# Swaps in a minibinder against an archaeal DUF424 family protein

Target, a DUF424 family protein from Archaea: MSKQKEMYIKEHNLDSGLMVAVCDTELVGKCFVDGELKLEITEGFYKGEEVTEREVIASLKLATIANLVGKRAIKCAVDNNFIADANVIFVDGVPHAQMVKF

Starting binder: MEELVERIVKDMKYLLEEGALKIKNPEEAIKRLEKNLRKALKDYFKGKKDVKIEFKLSDKTERVIVNGKVELKEVN

Predicted starting complex, target first:
């Protein structure tokens, strides 16, 4: 099976805690525009370790902040109750959501 | 409460600067976020439950949904 690592995860250690950026691998380096909204998916923020869905879930459990872009990243987060589906935005058909927990 | 608000605002400012979502007036969005966050957390610190805050940010609308029954519905 060849589909294990379909997302990047990059951990950012902020003064406030662990922030996790999750992005579908094919989106890195792309830019999407939809009216006044824009998604710029930079390598510096999103290109980290290639991971499986299980690894994403584990990291999201530890994070105090999450930033997620892409259909697979968002589905993973919604299916596991990190993000409510109603809070996902779409820019040119690309889903994005963010959360903070305490 | 002040420490938590300051932490979240700092983190959201970082996300607007470095994250994928680019909006027209990030400074105004952060001010609205802080105001709405303070409002939501007042109920939390009065004995409400755990809070998970989810963000739906744009120049037109900011919505913070709190997992644990406190919800920001509007940006104002």

Nothing was measured in a lab: every structure was computed, and every effect was judged from a predicted interface.

## Step 1: Glu62Lys/Lys69Met

The paired swap Glu62Lys/Lys69Met ranked about level with the starting design and was not kept. Neither strand position had held a steady contact. Afterwards, Lys62 grazed the target's Asp34 and Phe90, and Met69 made backbone hydrogen bonds with the target's Val100 and Phe102. The binder also shifted, and its Ile53 lost a backbone bond to Val100, so gains and losses may have cancelled.

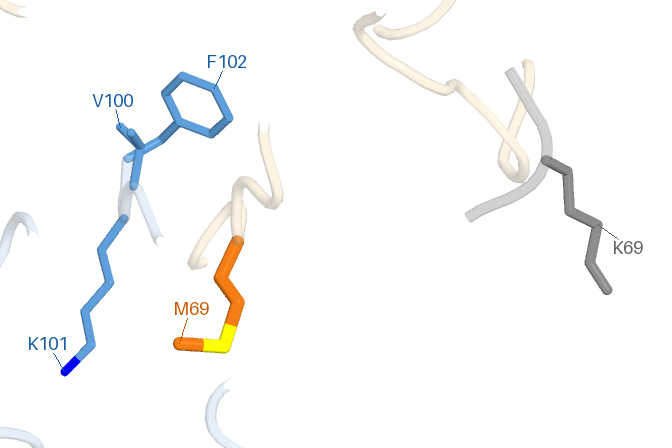
Lys69Met near the target's Val100, Lys101 and Phe102, with the old binder laid onto the new pose, the old side chain gray, the new one orange and target residues blue. Each close-up shows one of several predicted models, with close polar atoms joined by dashes; only those that persist from model to model count as bonds in the text.

## Step 2: Asp59Lys

Asp59Lys ranked below the starting design, which remained the best design so far. Asp59, in a binder loop, sat near the like-charged Glu36 of the target. A lysine might have turned repulsion into attraction, yet the variant could not be placed on the target with confidence, leaving no contacts to explain the result.

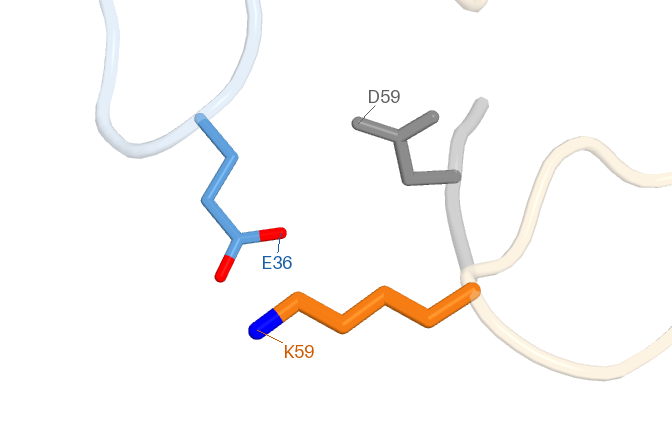
Asp59Lys near the target's Glu36, with the variant laid onto the earlier design's pose.

## Step 3: Arg63Leu

Arg63Leu was predicted to improve binding and became the best design so far. Arg63, on the binder's second strand, had only brushed the target's Ala86 and Asn87, and leucine made no lasting contact at all. The pose moved instead. The binder's Leu15 left the target's Phe45 and gained the target's Ile65, while Leu21 and Ser58 settled against the target's Leu37. The benefit was probably indirect, with the loss of a long, charged side chain allowing a different seating.

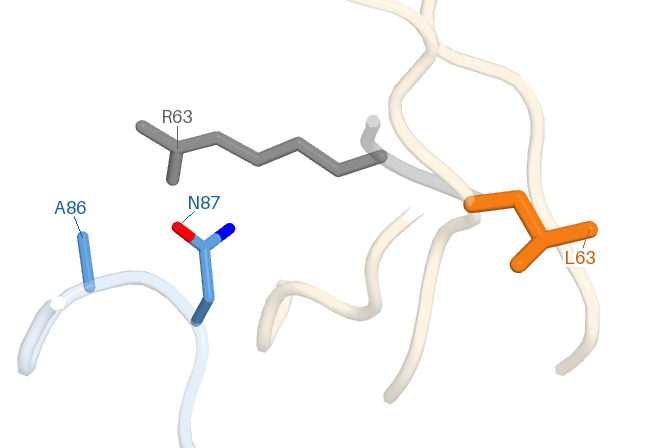
Arg63Leu beside the target's Ala86 and Asn87.

## Step 4: Asp11Leu

With Asp11Leu the design ranked lower, and the swap was dropped. Asp11, in the binder's first helix, had hydrogen-bonded to the target's Ser16 and rested on the target's Ile65. Leucine touched both, plus Val100, but its side chain could not make that bond. The binder's Tyr14 also lost its hydrogen bond to the target's His12. A polar anchor seemed to be worth more here than extra nonpolar surface.

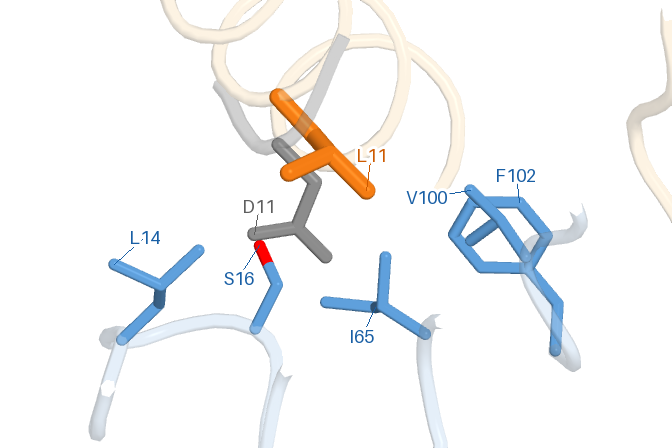
Asp11Leu among the target's Leu14, Ser16, Ile65, Val100 and Phe102.

## Step 5: Thr61Gln

Thr61Gln scored far below the best design so far and was discarded. On the binder's second strand, both threonine and glutamine lay against the target's Ile89, so that contact alone did not explain the fall. Farther away, the binder's Leu4, Met12 and Leu15 lost the target's Phe102, Val100 and Ile65, respectively. A longer, flexible polar side chain may have fitted poorly on this nonpolar spot and unsettled the first helix.

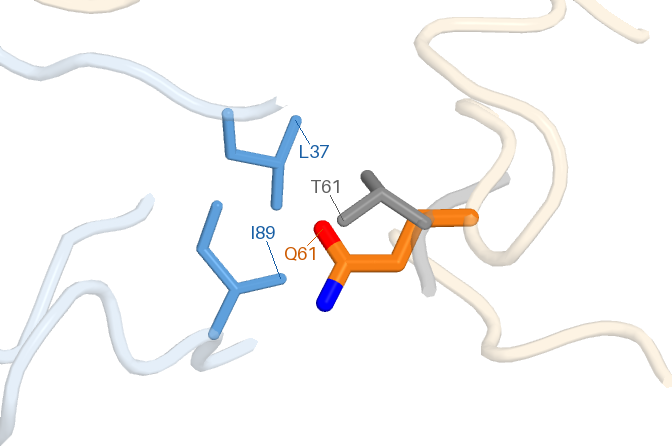
Thr61Gln next to the target's Leu37 and Ile89.

## Step 6: Thr61Val

Thr61Val ranked higher and was carried forward alongside Leu63. Valine kept threonine's contact with the target's Ile89 and also reached the target's Leu37, which the binder's Leu21 gave up. Valine has nearly the shape of threonine, with a methyl in place of the hydroxyl, and both suit a strand. Together with the glutamine result, this suggested a preference for a compact, branched, nonpolar side chain.

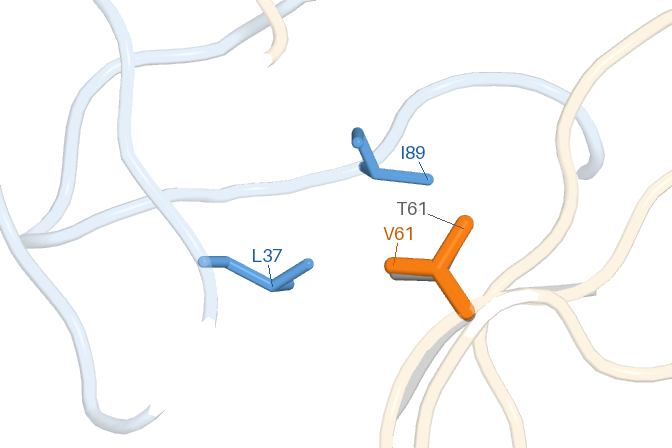
Thr61Val with the target's Leu37 and Ile89.

## Step 7: Gly19Leu

Gly19Leu made binding less likely, by the model, and was not retained. Gly19, in the loop after the binder's first helix, had lightly touched the target's Glu40, Phe45, Tyr46 and Asn67. Leucine merely skimmed the target's Gln98. Its neighbours suffered: the binder's Ala20 lost its backbone bond to Tyr46, and Leu21 came off the target's Leu39. Glycine can adopt backbone angles that are costly for other residues, and this turn may have needed them.

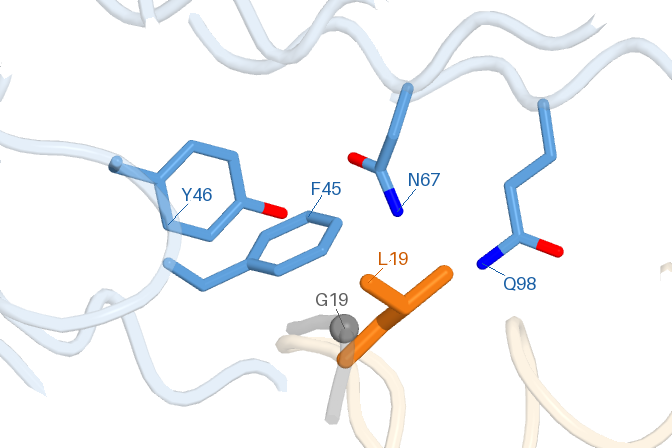
Gly19Leu with the target's Phe45, Tyr46, Asn67 and Gln98.

## Step 8: Gly19Pro

Gly19Pro ranked worse than the best design so far, so glycine stayed. Proline made only glancing contact with the target's Glu40 and Thr42. The binder's Ala20 left the target's Leu39, and Tyr14 lost its bond to the target's His12, as it had with Leu19. That both a flexible side chain and a rigid ring fared poorly supported the idea that the turn needed glycine's freedom or small size.

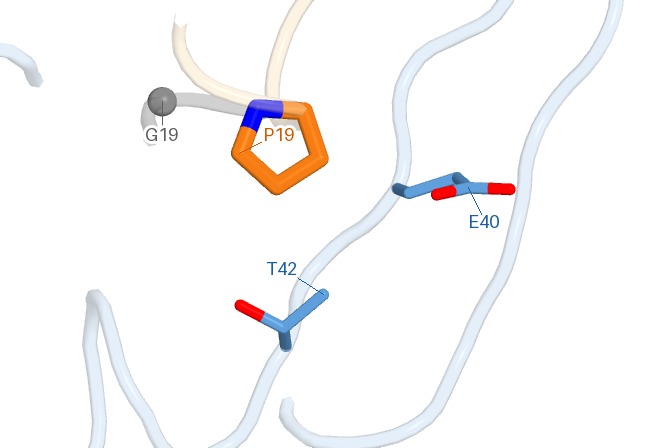
Gly19Pro near the target's Glu40 and Thr42, with the old binder laid onto the new pose.

## Step 9: Leu21Asp

Leu21Asp was predicted to impair binding severely and was rejected. Leu21 had reached from the binder's loop into a largely nonpolar patch formed by the target's Leu39, Ile89 and His96. With aspartate, no reliable pose emerged. Burying a carboxylate there would cost its surrounding water and forfeit leucine's packing, the likely reason for so large a drop.

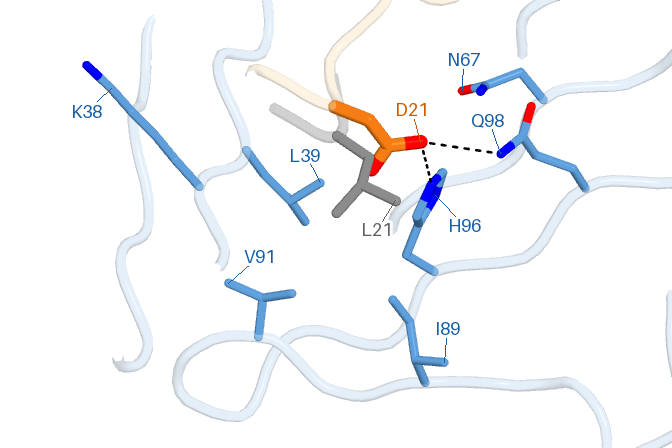
Leu21Asp at the target patch that includes Leu39, Ile89, Val91 and His96.

## Step 10: Gly68Tyr

The Gly68Tyr variant ranked lower and was set aside. Gly68, in the loop before the binder's third strand, had shared a backbone hydrogen bond with the target's Phe102. Tyrosine kept the bond and added packing on that residue. However, the binder's Leu41 lost Phe102, while Leu15 and Lys60 lost the target's Gln98 and Asp34, respectively. The bulky ring may have competed for a surface the binder already covered.

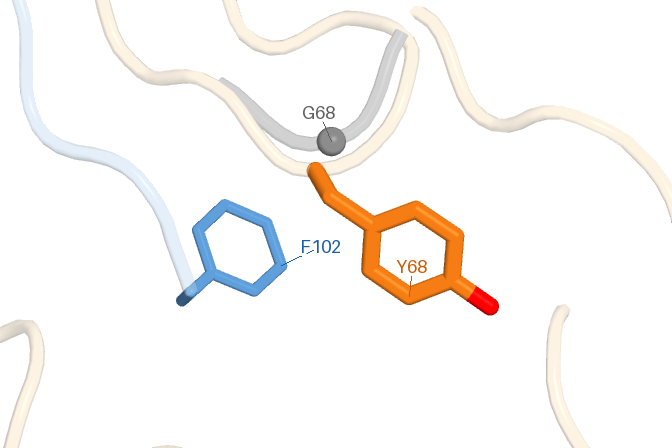
Gly68Tyr beside the target's Phe102.

## Step 11: Glu71Lys

Glu71Lys left the ranking essentially unchanged, and the best design so far stood. Glu71, on the binder's third strand, had lain against the target's Asn87 and Met99, while lysine retained only Asn87. Neither formed a salt bridge with the target, which may be why reversing the charge mattered so little.

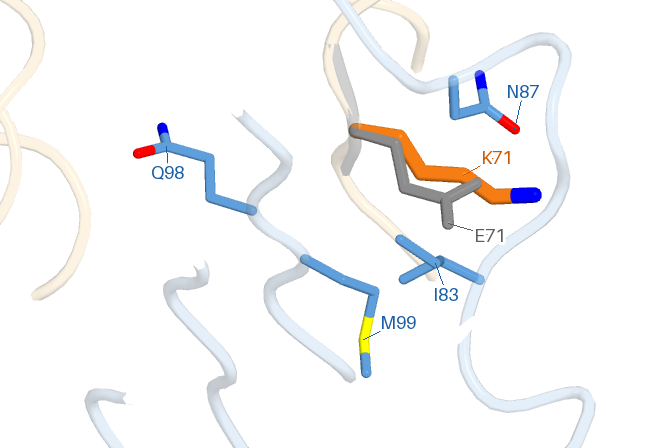
Glu71Lys near the target's Ile83, Asn87, Gln98 and Met99.

## Step 12: Asp11Leu

Asp11Leu, now made in the design carrying Val61, scored below the best design so far and was not kept. Leucine packed against the target's Ile65 and Val100, but aspartate's hydrogen bond to the target's Ser16 was gone. As in step 4, the binder's Met12 lost Val100 and Tyr14 lost its bond to the target's His12. The repetition strengthened the inference that Asp11 helped position the first helix.

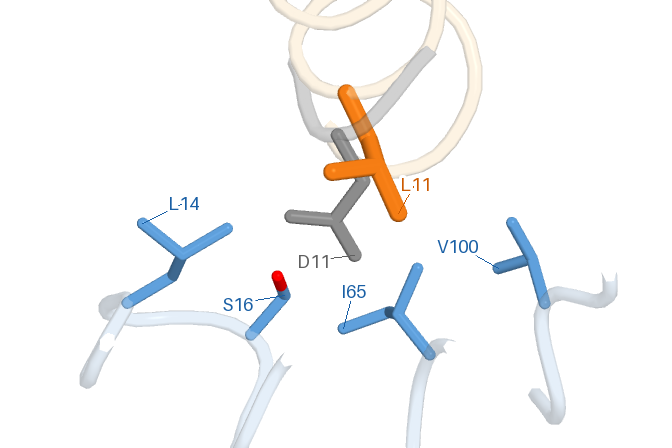
Asp11Leu with the target's Leu14, Ser16, Ile65 and Val100.

## Step 13: Ala20Val

Ala20Val ranked worse, and alanine was retained. In the binder's loop, Ala20 had nestled against the target's Leu39 and Tyr46, with backbone hydrogen bonds to Glu40 and Tyr46. Valine added packing on the target's Glu40 and Ile41 but lost the bond to Tyr46. The binder's Tyr14, Leu15 and Glu18 also lost the target's His12, Asn67 and Phe45, respectively. The site was probably too tight for a branched side chain, which touched more but nudged the helix end away.

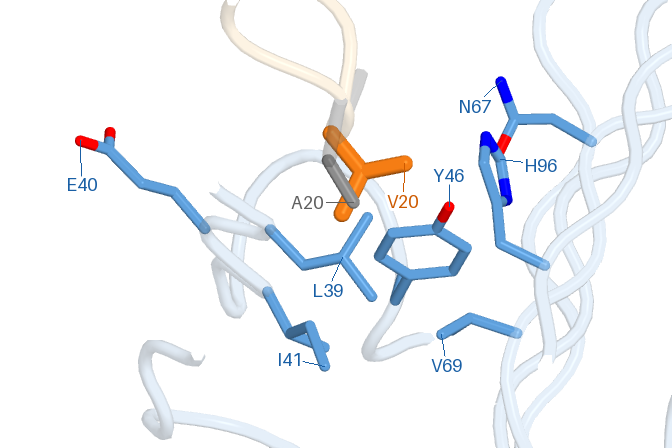
Ala20Val among target residues including Leu39, Glu40, Ile41 and Tyr46.

## Step 14: Ile8Ala/Lys24Pro

Ile8Ala/Lys24Pro scored above the best design so far, and both swaps were carried forward. In the first helix, Ala8 still touched the target's Phe102, as isoleucine had. In the loop, Pro24 rested on the target's Glu36, replacing lysine's salt bridge with it. The binder's Asp11 gained the target's Val100, and Ile23 gained the target's Leu37. Alanine may have let the helix sit closer, or proline may have stiffened the loop, but neither swap was tried alone, so the credit could not be divided.

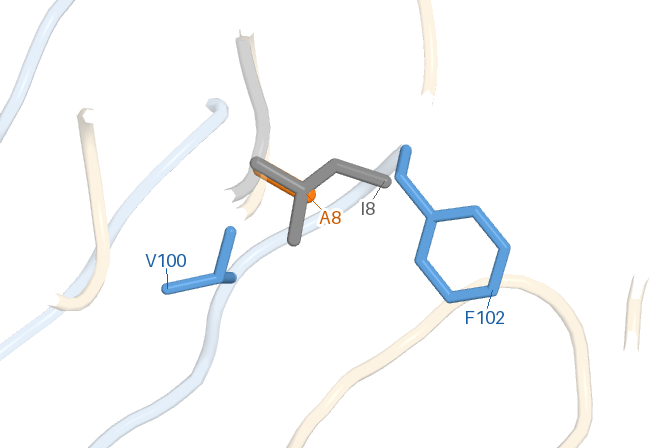
Ile8Ala near the target's Val100 and Phe102.

## Step 15: Glu18Asn/Glu74Gln

Together, Glu18Asn/Glu74Gln ranked lower, and neither was adopted. Asn18, at the end of the first helix, still lay on the target's Phe45. Gln74, on the third strand, kept glutamate's packing on the target's Ile89 and its hydrogen bond to the backbone of Phe90. These preserved contacts did not explain the outcome. The binder's Tyr14, though, lost the target's His12, Met19 and Phe45. Asparagine favors helices less than glutamate does and might have disturbed it, but either swap could have been responsible.

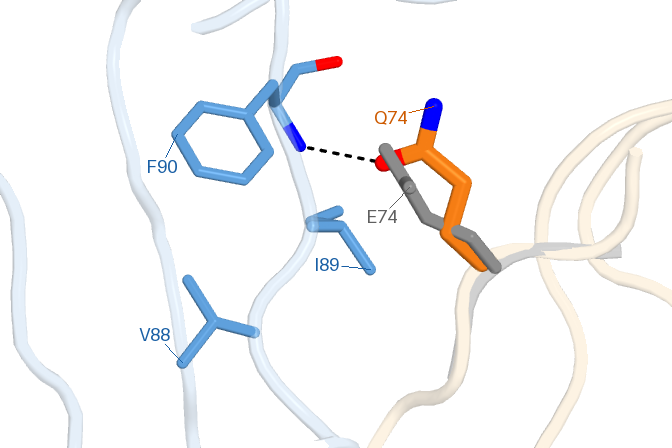
Glu74Gln beside the target's Val88, Ile89 and Phe90.

## Step 16: Asp11Leu/Ile23Trp

Asp11Leu/Ile23Trp ranked far worse than the best design so far and was discarded. Leu11 touched the target's Ser16, Ile65 and Val100 without aspartate's hydrogen bond. In the loop, Ile23 had packed against the target's Leu37, whereas tryptophan only grazed it and Glu36. The binder's Lys10 lost its salt bridge to the target's Asp15, and Tyr14 lost the target's His12 and Phase45 contacts. Asp11Leu had already ranked lower alone, so it probably contributed. Tryptophan may have deepened the loss, but its share was not isolated.

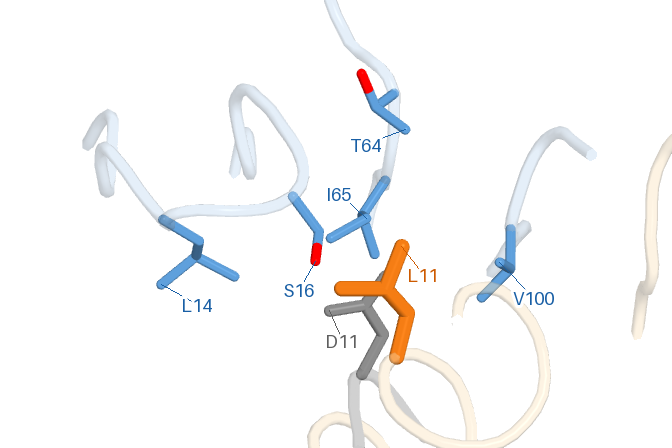
Asp11Leu with the target's Leu14, Ser16, Thr64, Ile65 and Val100.

## The resulting design

The best design overall came from step 14 and carried Ile8Ala/Lys24Pro/Thr61Val/Arg63Leu. It ranked far above the start, and its interface was predicted with confidence.

Final binder: MEELVERAVKDMKYLLEEGALKIPNPEEAIKRLEKNLRKALKDYFKGKKDVKIEFKLSDKVELVIVNGKVELKEVN

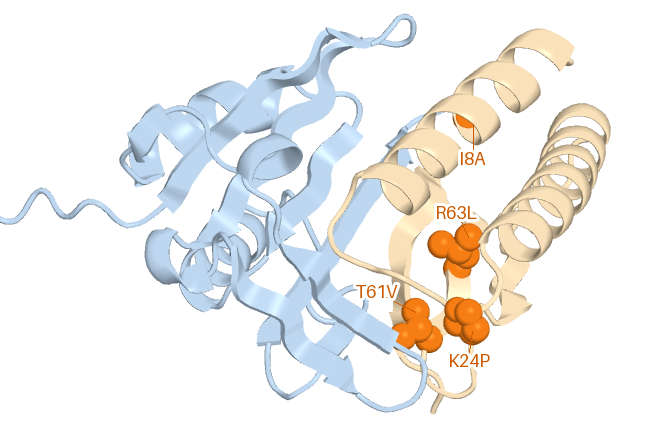
The whole final complex, with the target pale blue, the binder pale orange and the side chains that differ from the start shown as orange spheres.

## What this target wanted from a binder

The predictions favored nonpolar side chains of the right size on the target's Leu37, Leu39 and Ile89. The binder's Leu21 covered Leu39, Ile89 and His96, and a compact valine at position 61 spanned Leu37 and Ile89. Next to Leu21, Gly19 and Ala20 did best left small, with Ala20 and Lys22 forming backbone bonds to the target's Glu40 and Lys38.

Along the first helix, the predictions favored a mix of packing and polar anchors. The binder's Asp11 bonded to the target's Ser16, Lys10 paired with Asp15, and Tyr14 bonded to His12 while resting on Leu14, Met19 and Phe45. That tyrosine bond vanished in many lower-ranking variants. At the target's C-terminal end, the binder's Gly68 and Val70 supplied backbone bonds to Phe102 and Val100. Leucine was preferred to arginine at position 63, apparently indirectly, and Ala8 and Pro24 were supported only as a pair.

The changes to avoid, by these predictions, were aspartate at binder position 21, glutamine at 61, leucine at 11, lysine at 59, and larger residues at 19, 20 or 68. Added contact at one residue often came with losses nearby, and the favored designs kept the helix's polar anchors and the loop's close fit together.